Nanobody changes against a putative bacterial endonuclease

The binder, a 122-residue nanobody, covered a surface of a putative bacterial endonuclease formed by helices, an adjoining strand and the C-terminal tail. All structures and the effects of all changes were computed, not measured.

Target sequence: MKTSYVYILTNKYRTTFYIGITSELTKRIAEHQLGKGSLFTAKYNLKYLIYYEEFLDIQQAIKREKQLKSWKKDWKIDLVKKKNPELKTIELI

Starting binder sequence: QVQLQESGGGLVQAGGSLRLSCAASGNLSNILFMGWYRQAPGKERELVAGITVLGREIYADSVKGRFTISRDNAKNTVYLQMNSLKPEDTAVYYCAVKKLPPGVGVGVERYWGQGTQVTVSS

Numbering runs sequentially along each chain, not by an antibody scheme. Each round altered the working design, the best binder up to that point.

Round 1. Valine went in place of Leu32 (CDR1), which touched target Thr26 and Leu92, and isoleucine in place of Val53 (CDR2), which touched target Thr26 and Lys27. This binder was predicted to underperform the working design and was dropped. It had no reliable pose, and neither change could be blamed individually.

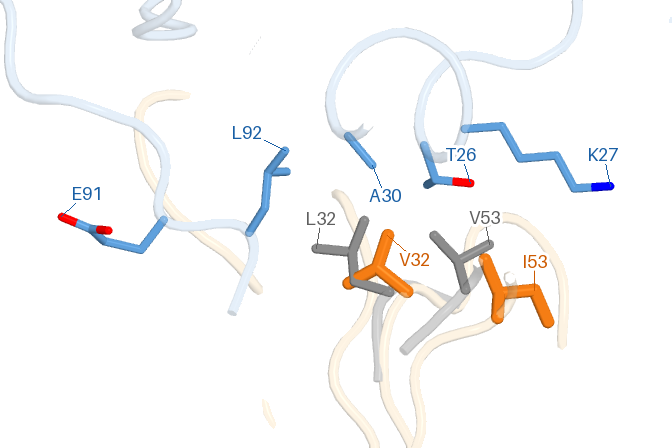
Valine at 32 and isoleucine at 53, overlaid on the earlier pose near target Thr26, Lys27 and Leu92, with old side chains gray, new ones orange and target residues blue. The close-ups each come from a single predicted structure, whose polar contacts are dashed; the description keeps to bonds found in a majority of the models.

Round 2. Methionine went in place of Phe33 (CDR1), which rested on target Ile93, and tyrosine in place of Val106 (CDR3), which met target Tyr51, Lys83 and Asn84. Against the working design, the prediction was about equivalent, and neither was kept. The binder sat differently, with Met33 lacking a steady partner and Tyr106 against target Glu24, so the tie said little about the original pose.

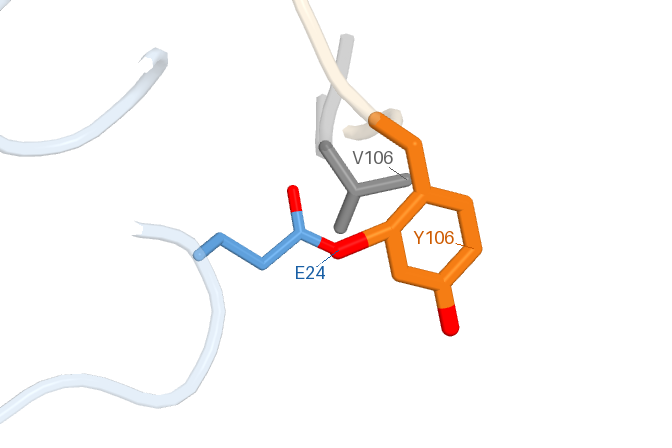
Tyrosine at 106 near target Glu24, with the old binder overlaid on the new pose.

Round 3. Isoleucine went in place of Leu32, beside target Thr26 and Leu92, and leucine in place of Lys98 (CDR3). The lysine lay against target Leu92 and Ile93 and hydrogen-bonded to the Leu92 backbone. Predicted binding was impaired, and both were discarded. No dependable pose emerged. Leucine's side chain cannot make that bond, though the change at 32 may also have mattered.

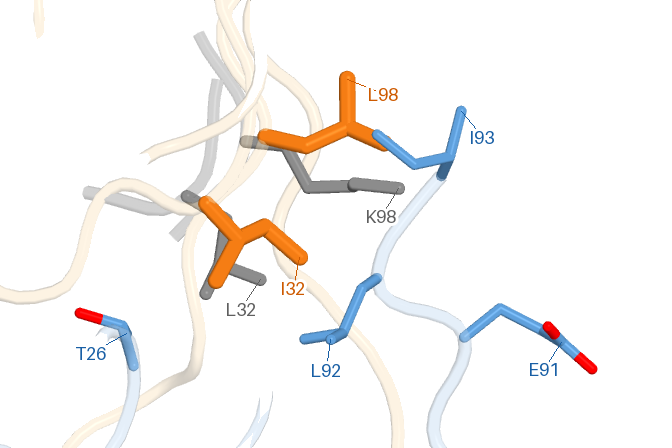
Isoleucine at 32 and leucine at 98, with target Thr26, Leu92 and Ile93.

Round 4. Isoleucine went in place of Val106, which contacted target Tyr51, Lys83 and Asn84. The variant was predicted to fall short of the working design, so valine stayed. Its placement was uncertain, leaving no contacts to explain the cost of one added carbon.

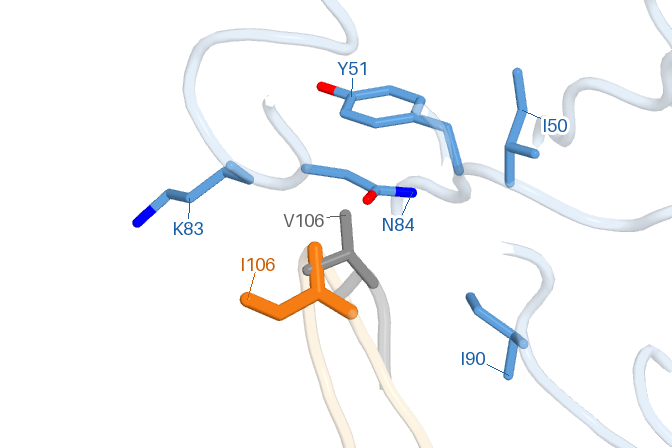
Isoleucine at 106, with target Tyr51, Lys83 and Asn84.

Round 5. Isoleucine went in place of Asn30 (CDR1), which hydrogen-bonded to target Tyr5 and touched Thr26. The computed result was worse, and asparagine stayed. The binder found no convincing pose, plausibly because a hydrocarbon side chain could not replace the polar link to Tyr5.

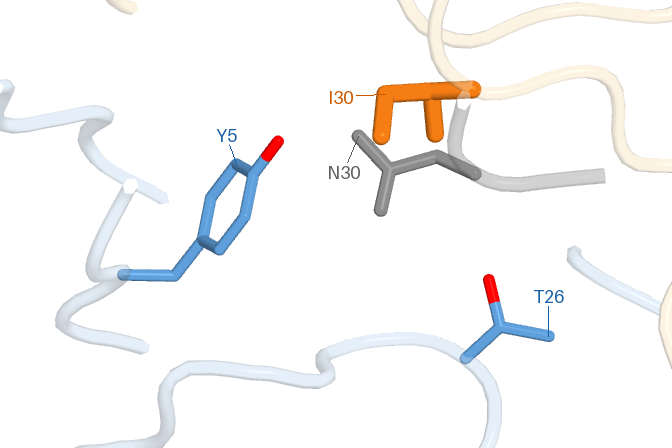
Isoleucine at 30, with target Tyr5 and Thr26.

Round 6. Isoleucine went in place of Leu54 (CDR2), which lay on the target helix at Ala30 and Leu34. Modelled binding improved, and the change entered the working design. Ile54 kept both partners and added target Lys27. Binder Leu32 and Leu100 also reached target Ile29, and binder Thr52 reached target Leu92. Branching nearer the backbone may have seated the binder more snugly along the helix.

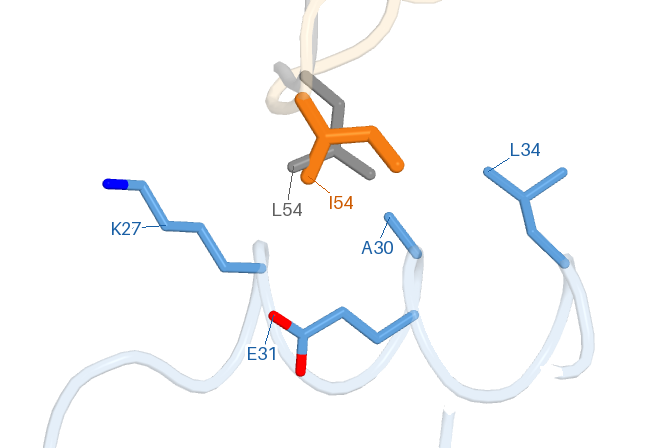
Isoleucine at 54, with target Lys27, Ala30 and Leu34.

Round 7. Valine went in place of Leu100 (CDR3), which touched target Leu25, Thr26, Ile29 and Tyr52. This binder was predicted to outbind the working design and replaced it. Val100 retained only Thr26 and Tyr52, and binder Asn30 lost contact with Thr26. Binder Val106 traded target Tyr51 and Lys83 for Ile50 and Ile90, and binder Val108 also met Ile90. The gain probably came from CDR3 resettling onto these hydrophobic residues.

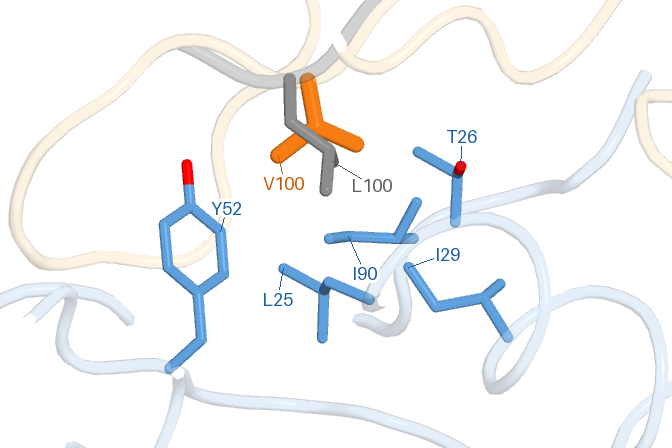
Valine at 100, with target Leu25, Thr26, Ile29, Tyr52 and Ile90.

Round 8. Aspartate went in place of Gly107 (CDR3), which only grazed target Tyr52 and Ile90. The prediction was far worse, and glycine stayed. No trustworthy pose remained. A charge beside hydrophobic Ile90 may have been costly, or the loop may have needed glycine's backbone freedom.

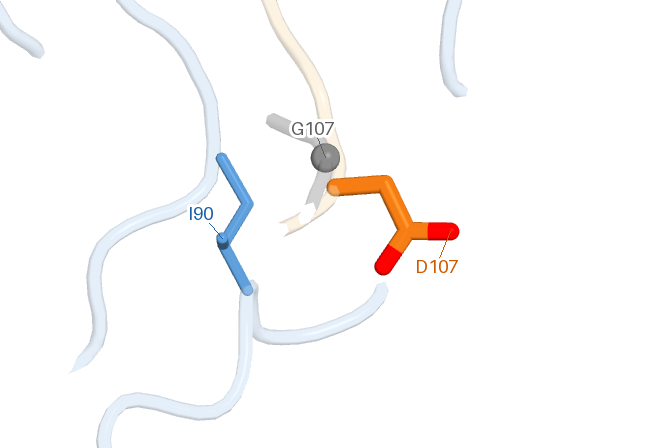
Aspartate at 107, with target Ile90.

Round 9. Glycine went in place of Pro102 (CDR3), which brushed target Tyr52 and Glu54, and isoleucine in place of Val106, now against target Ile50, Asn84 and Ile90. Predicted binding improved, and both were carried forward. Gly102 remained marginal, Ile106 added target Leu49, and binder Val104 lost target Lys83. Isoleucine at 106 had fared worse in round 4, so its effect apparently depended on context, perhaps the resettled loop or glycine's flexibility. Neither change could take the credit alone.

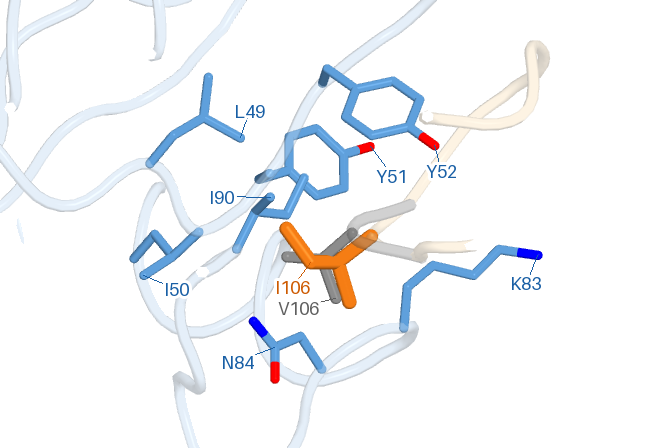
Isoleucine at 106, with target Leu49, Ile50, Asn84 and Ile90.

Round 10. Serine went in place of Pro101 (CDR3), whose backbone hydrogen-bonded to target Tyr52. The variant was predicted roughly to match the working design, and proline stayed. The bond survived, the backbone of binder Gly107 formed another to Tyr52, and binder Val104 regained target Lys83. The main chain seemed to matter more here than the ring.

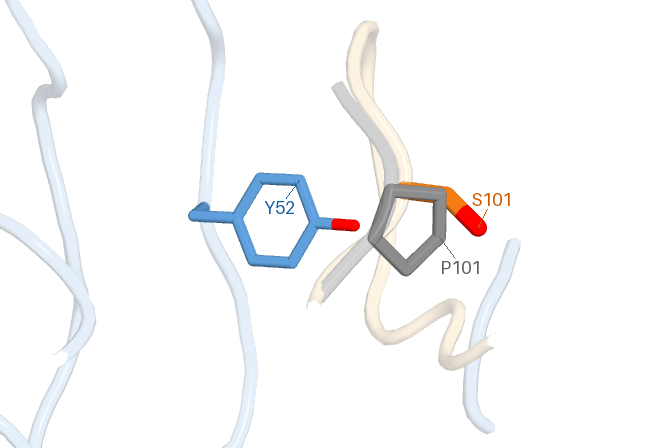
Serine at 101, with target Tyr52.

Round 11. Methionine went in place of Val100, which now touched target Thr26, Tyr52 and Ile90. The computed result was about equivalent, and valine was retained. Met100 kept those partners and added target Leu25. Binder Thr52 gained target Ile93, while binder Leu32 lost target Ile29. The site evidently had room for a longer, flexible side chain, without net benefit.

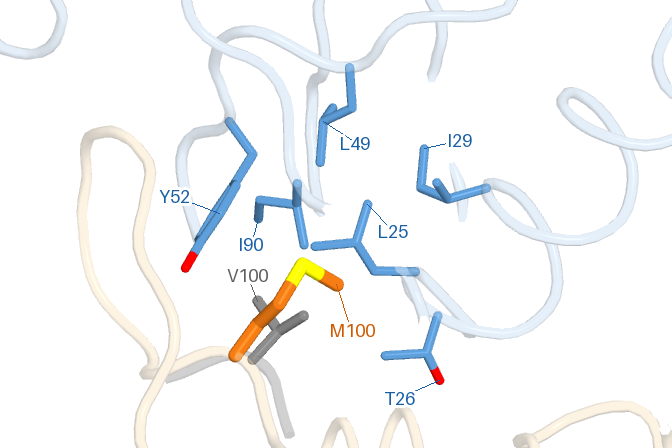
Methionine at 100, with target Leu25, Thr26, Tyr52 and Ile90.

Round 12. Arginine went in place of Thr52 (CDR2), which rested on target Leu92, and leucine in place of Val100, beside target Thr26, Tyr52 and Ile90. Predicted binding was severely impaired, and both were dropped. The pose was unresolved. A long, charged side chain probably suited Leu92 poorly, but the return to leucine also undid the change kept in round 7.

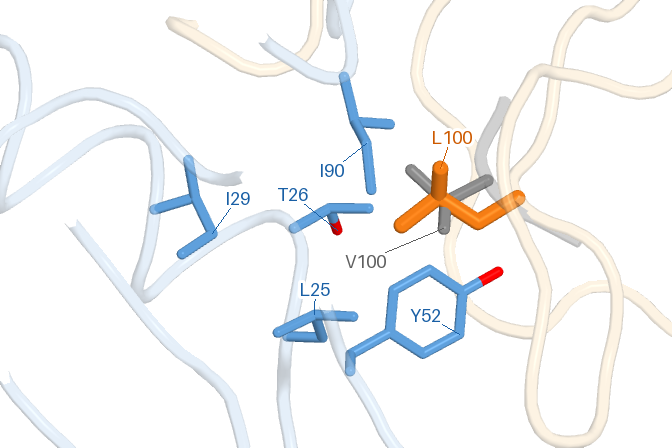
Leucine at 100, with target Thr26, Tyr52 and Ile90.

Round 13. Valine went in place of Gly105 (CDR3), which shared a backbone-to-backbone hydrogen bond with target Tyr52. This binder was predicted to trail the working design by far and was discarded. Val105 still bonded to Tyr52, but the main-chain pairing was gone, as was that of binder Gly103 with target Glu54. Binder Ile106 gained target Tyr51 and Tyr52, while binder Val104 lost Tyr51 and Val100 lost target Ile90. A branched side chain likely distorted the loop's fit along the strand.

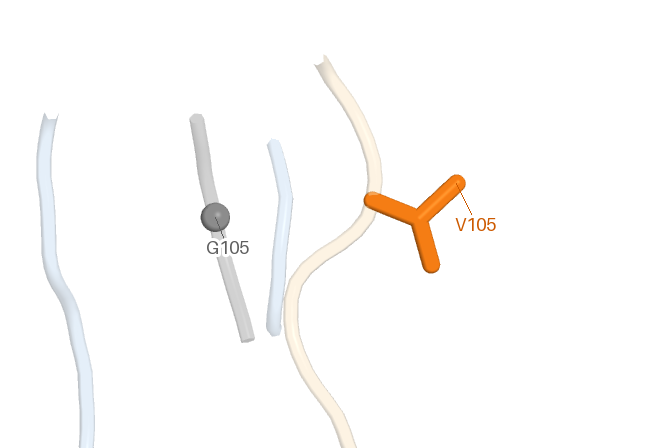
Valine at 105, with the old binder overlaid on the new pose and no target residue near enough to draw.

Round 14. Leucine went in place of binder Thr52, which contacted target Leu92. The prediction was better, and leucine joined the working design. Its partner was still Leu92, so the contacts alone did not explain the gain. A larger, wholly nonpolar side chain may have covered that residue more fully.

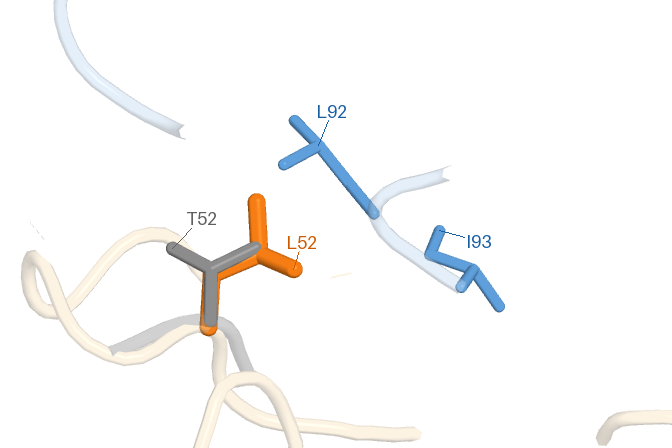
Leucine at 52, with target Leu92 and Ile93.

Round 15. Leucine went in place of Val100, against target Thr26, Tyr52 and Ile90, and proline in place of Gly102, which skimmed target Tyr5, Tyr52 and Glu54. Modelled binding was greatly impaired, and neither was kept. Leu100 gained Leu25 but lost Tyr52, and Pro102 grazed only Glu54. Binder Ile31 lost its backbone hydrogen bond to target Thr26, and binder Leu32 lost target Ile29. As in round 4, Leu100 and Pro102 accompanied Ile106, suggesting that this combination fitted poorly.

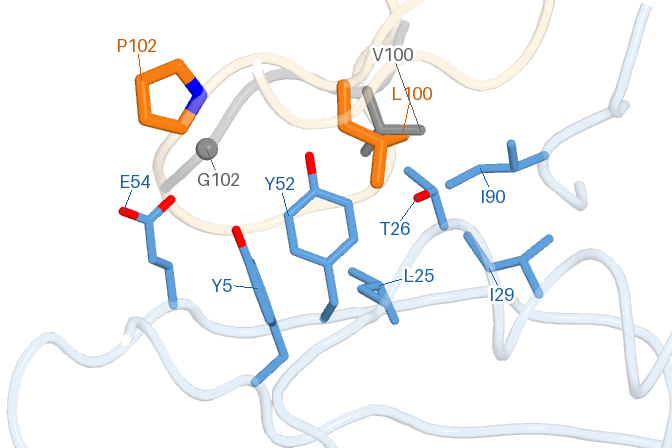
Leucine at 100 and proline at 102, with target Leu25, Thr26, Tyr52 and Glu54.

Round 16. Arginine went in place of Ile106, which nestled among target Leu49, Ile50, Asn84 and Ile90. The variant was predicted to bind far more weakly than the working design and was dropped. Arg106 left that patch, making only a backbone hydrogen bond to target Tyr52. Binder Leu32 and Leu52 gained contacts on the target's tail, but binder Ile31, Ile54 and Val100 each lost one elsewhere. The mostly nonpolar patch probably could not accommodate the charge.

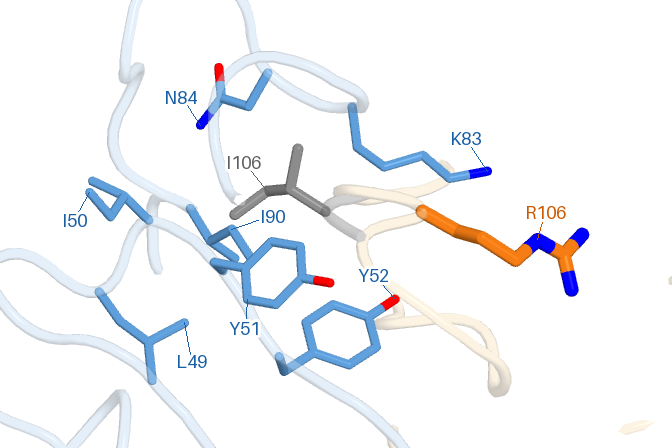
Arginine at 106, with target Leu49, Ile50, Tyr52, Asn84 and Ile90.

The best design overall came from round 14 and carried Leu52, Ile54, Val100, Gly102 and Ile106. It was predicted to bind far better than the starting binder, with a confidently modelled interface.

Final binder sequence: QVQLQESGGGLVQAGGSLRLSCAASGNLSNILFMGWYRQAPGKERELVAGILVIGREIYADSVKGRFTISRDNAKNTVYLQMNSLKPEDTAVYYCAVKKVPGGVGIGVERYWGQGTQVTVSS

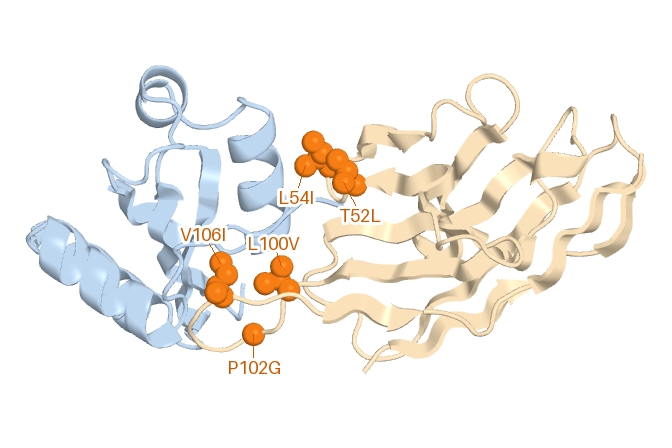
The whole final complex, with the target pale blue, the binder pale orange and side chains that differ from the start as orange spheres.

For this target, the predictions favored a CDR3 whose backbone followed the strand, with binder Pro101 and Gly105 bonding to target Tyr52, and Gly103 to target Glu54. Around it they favored aliphatic side chains: Ile54 on the helix at target Ala30 and Leu34, Leu52 on target Leu92, and valine or methionine at 100 between target Thr26 and Tyr52. Binder Ile106 suited the patch of target Leu49, Ile50 and Ile90 when Val100 and Gly102 accompanied it. Polar links ran from binder Asn30 to target Tyr5 and from binder Lys98 to the tail's backbone.

The predictions disfavored replacing the binder's Gly105 with valine, Gly107 with aspartate, Ile106 with arginine or Asn30 with isoleucine, and returning to leucine at 100. Changes at 32, 53 and 98, and arginine at 52, fared worse only in pairs, so their individual costs remained uncertain.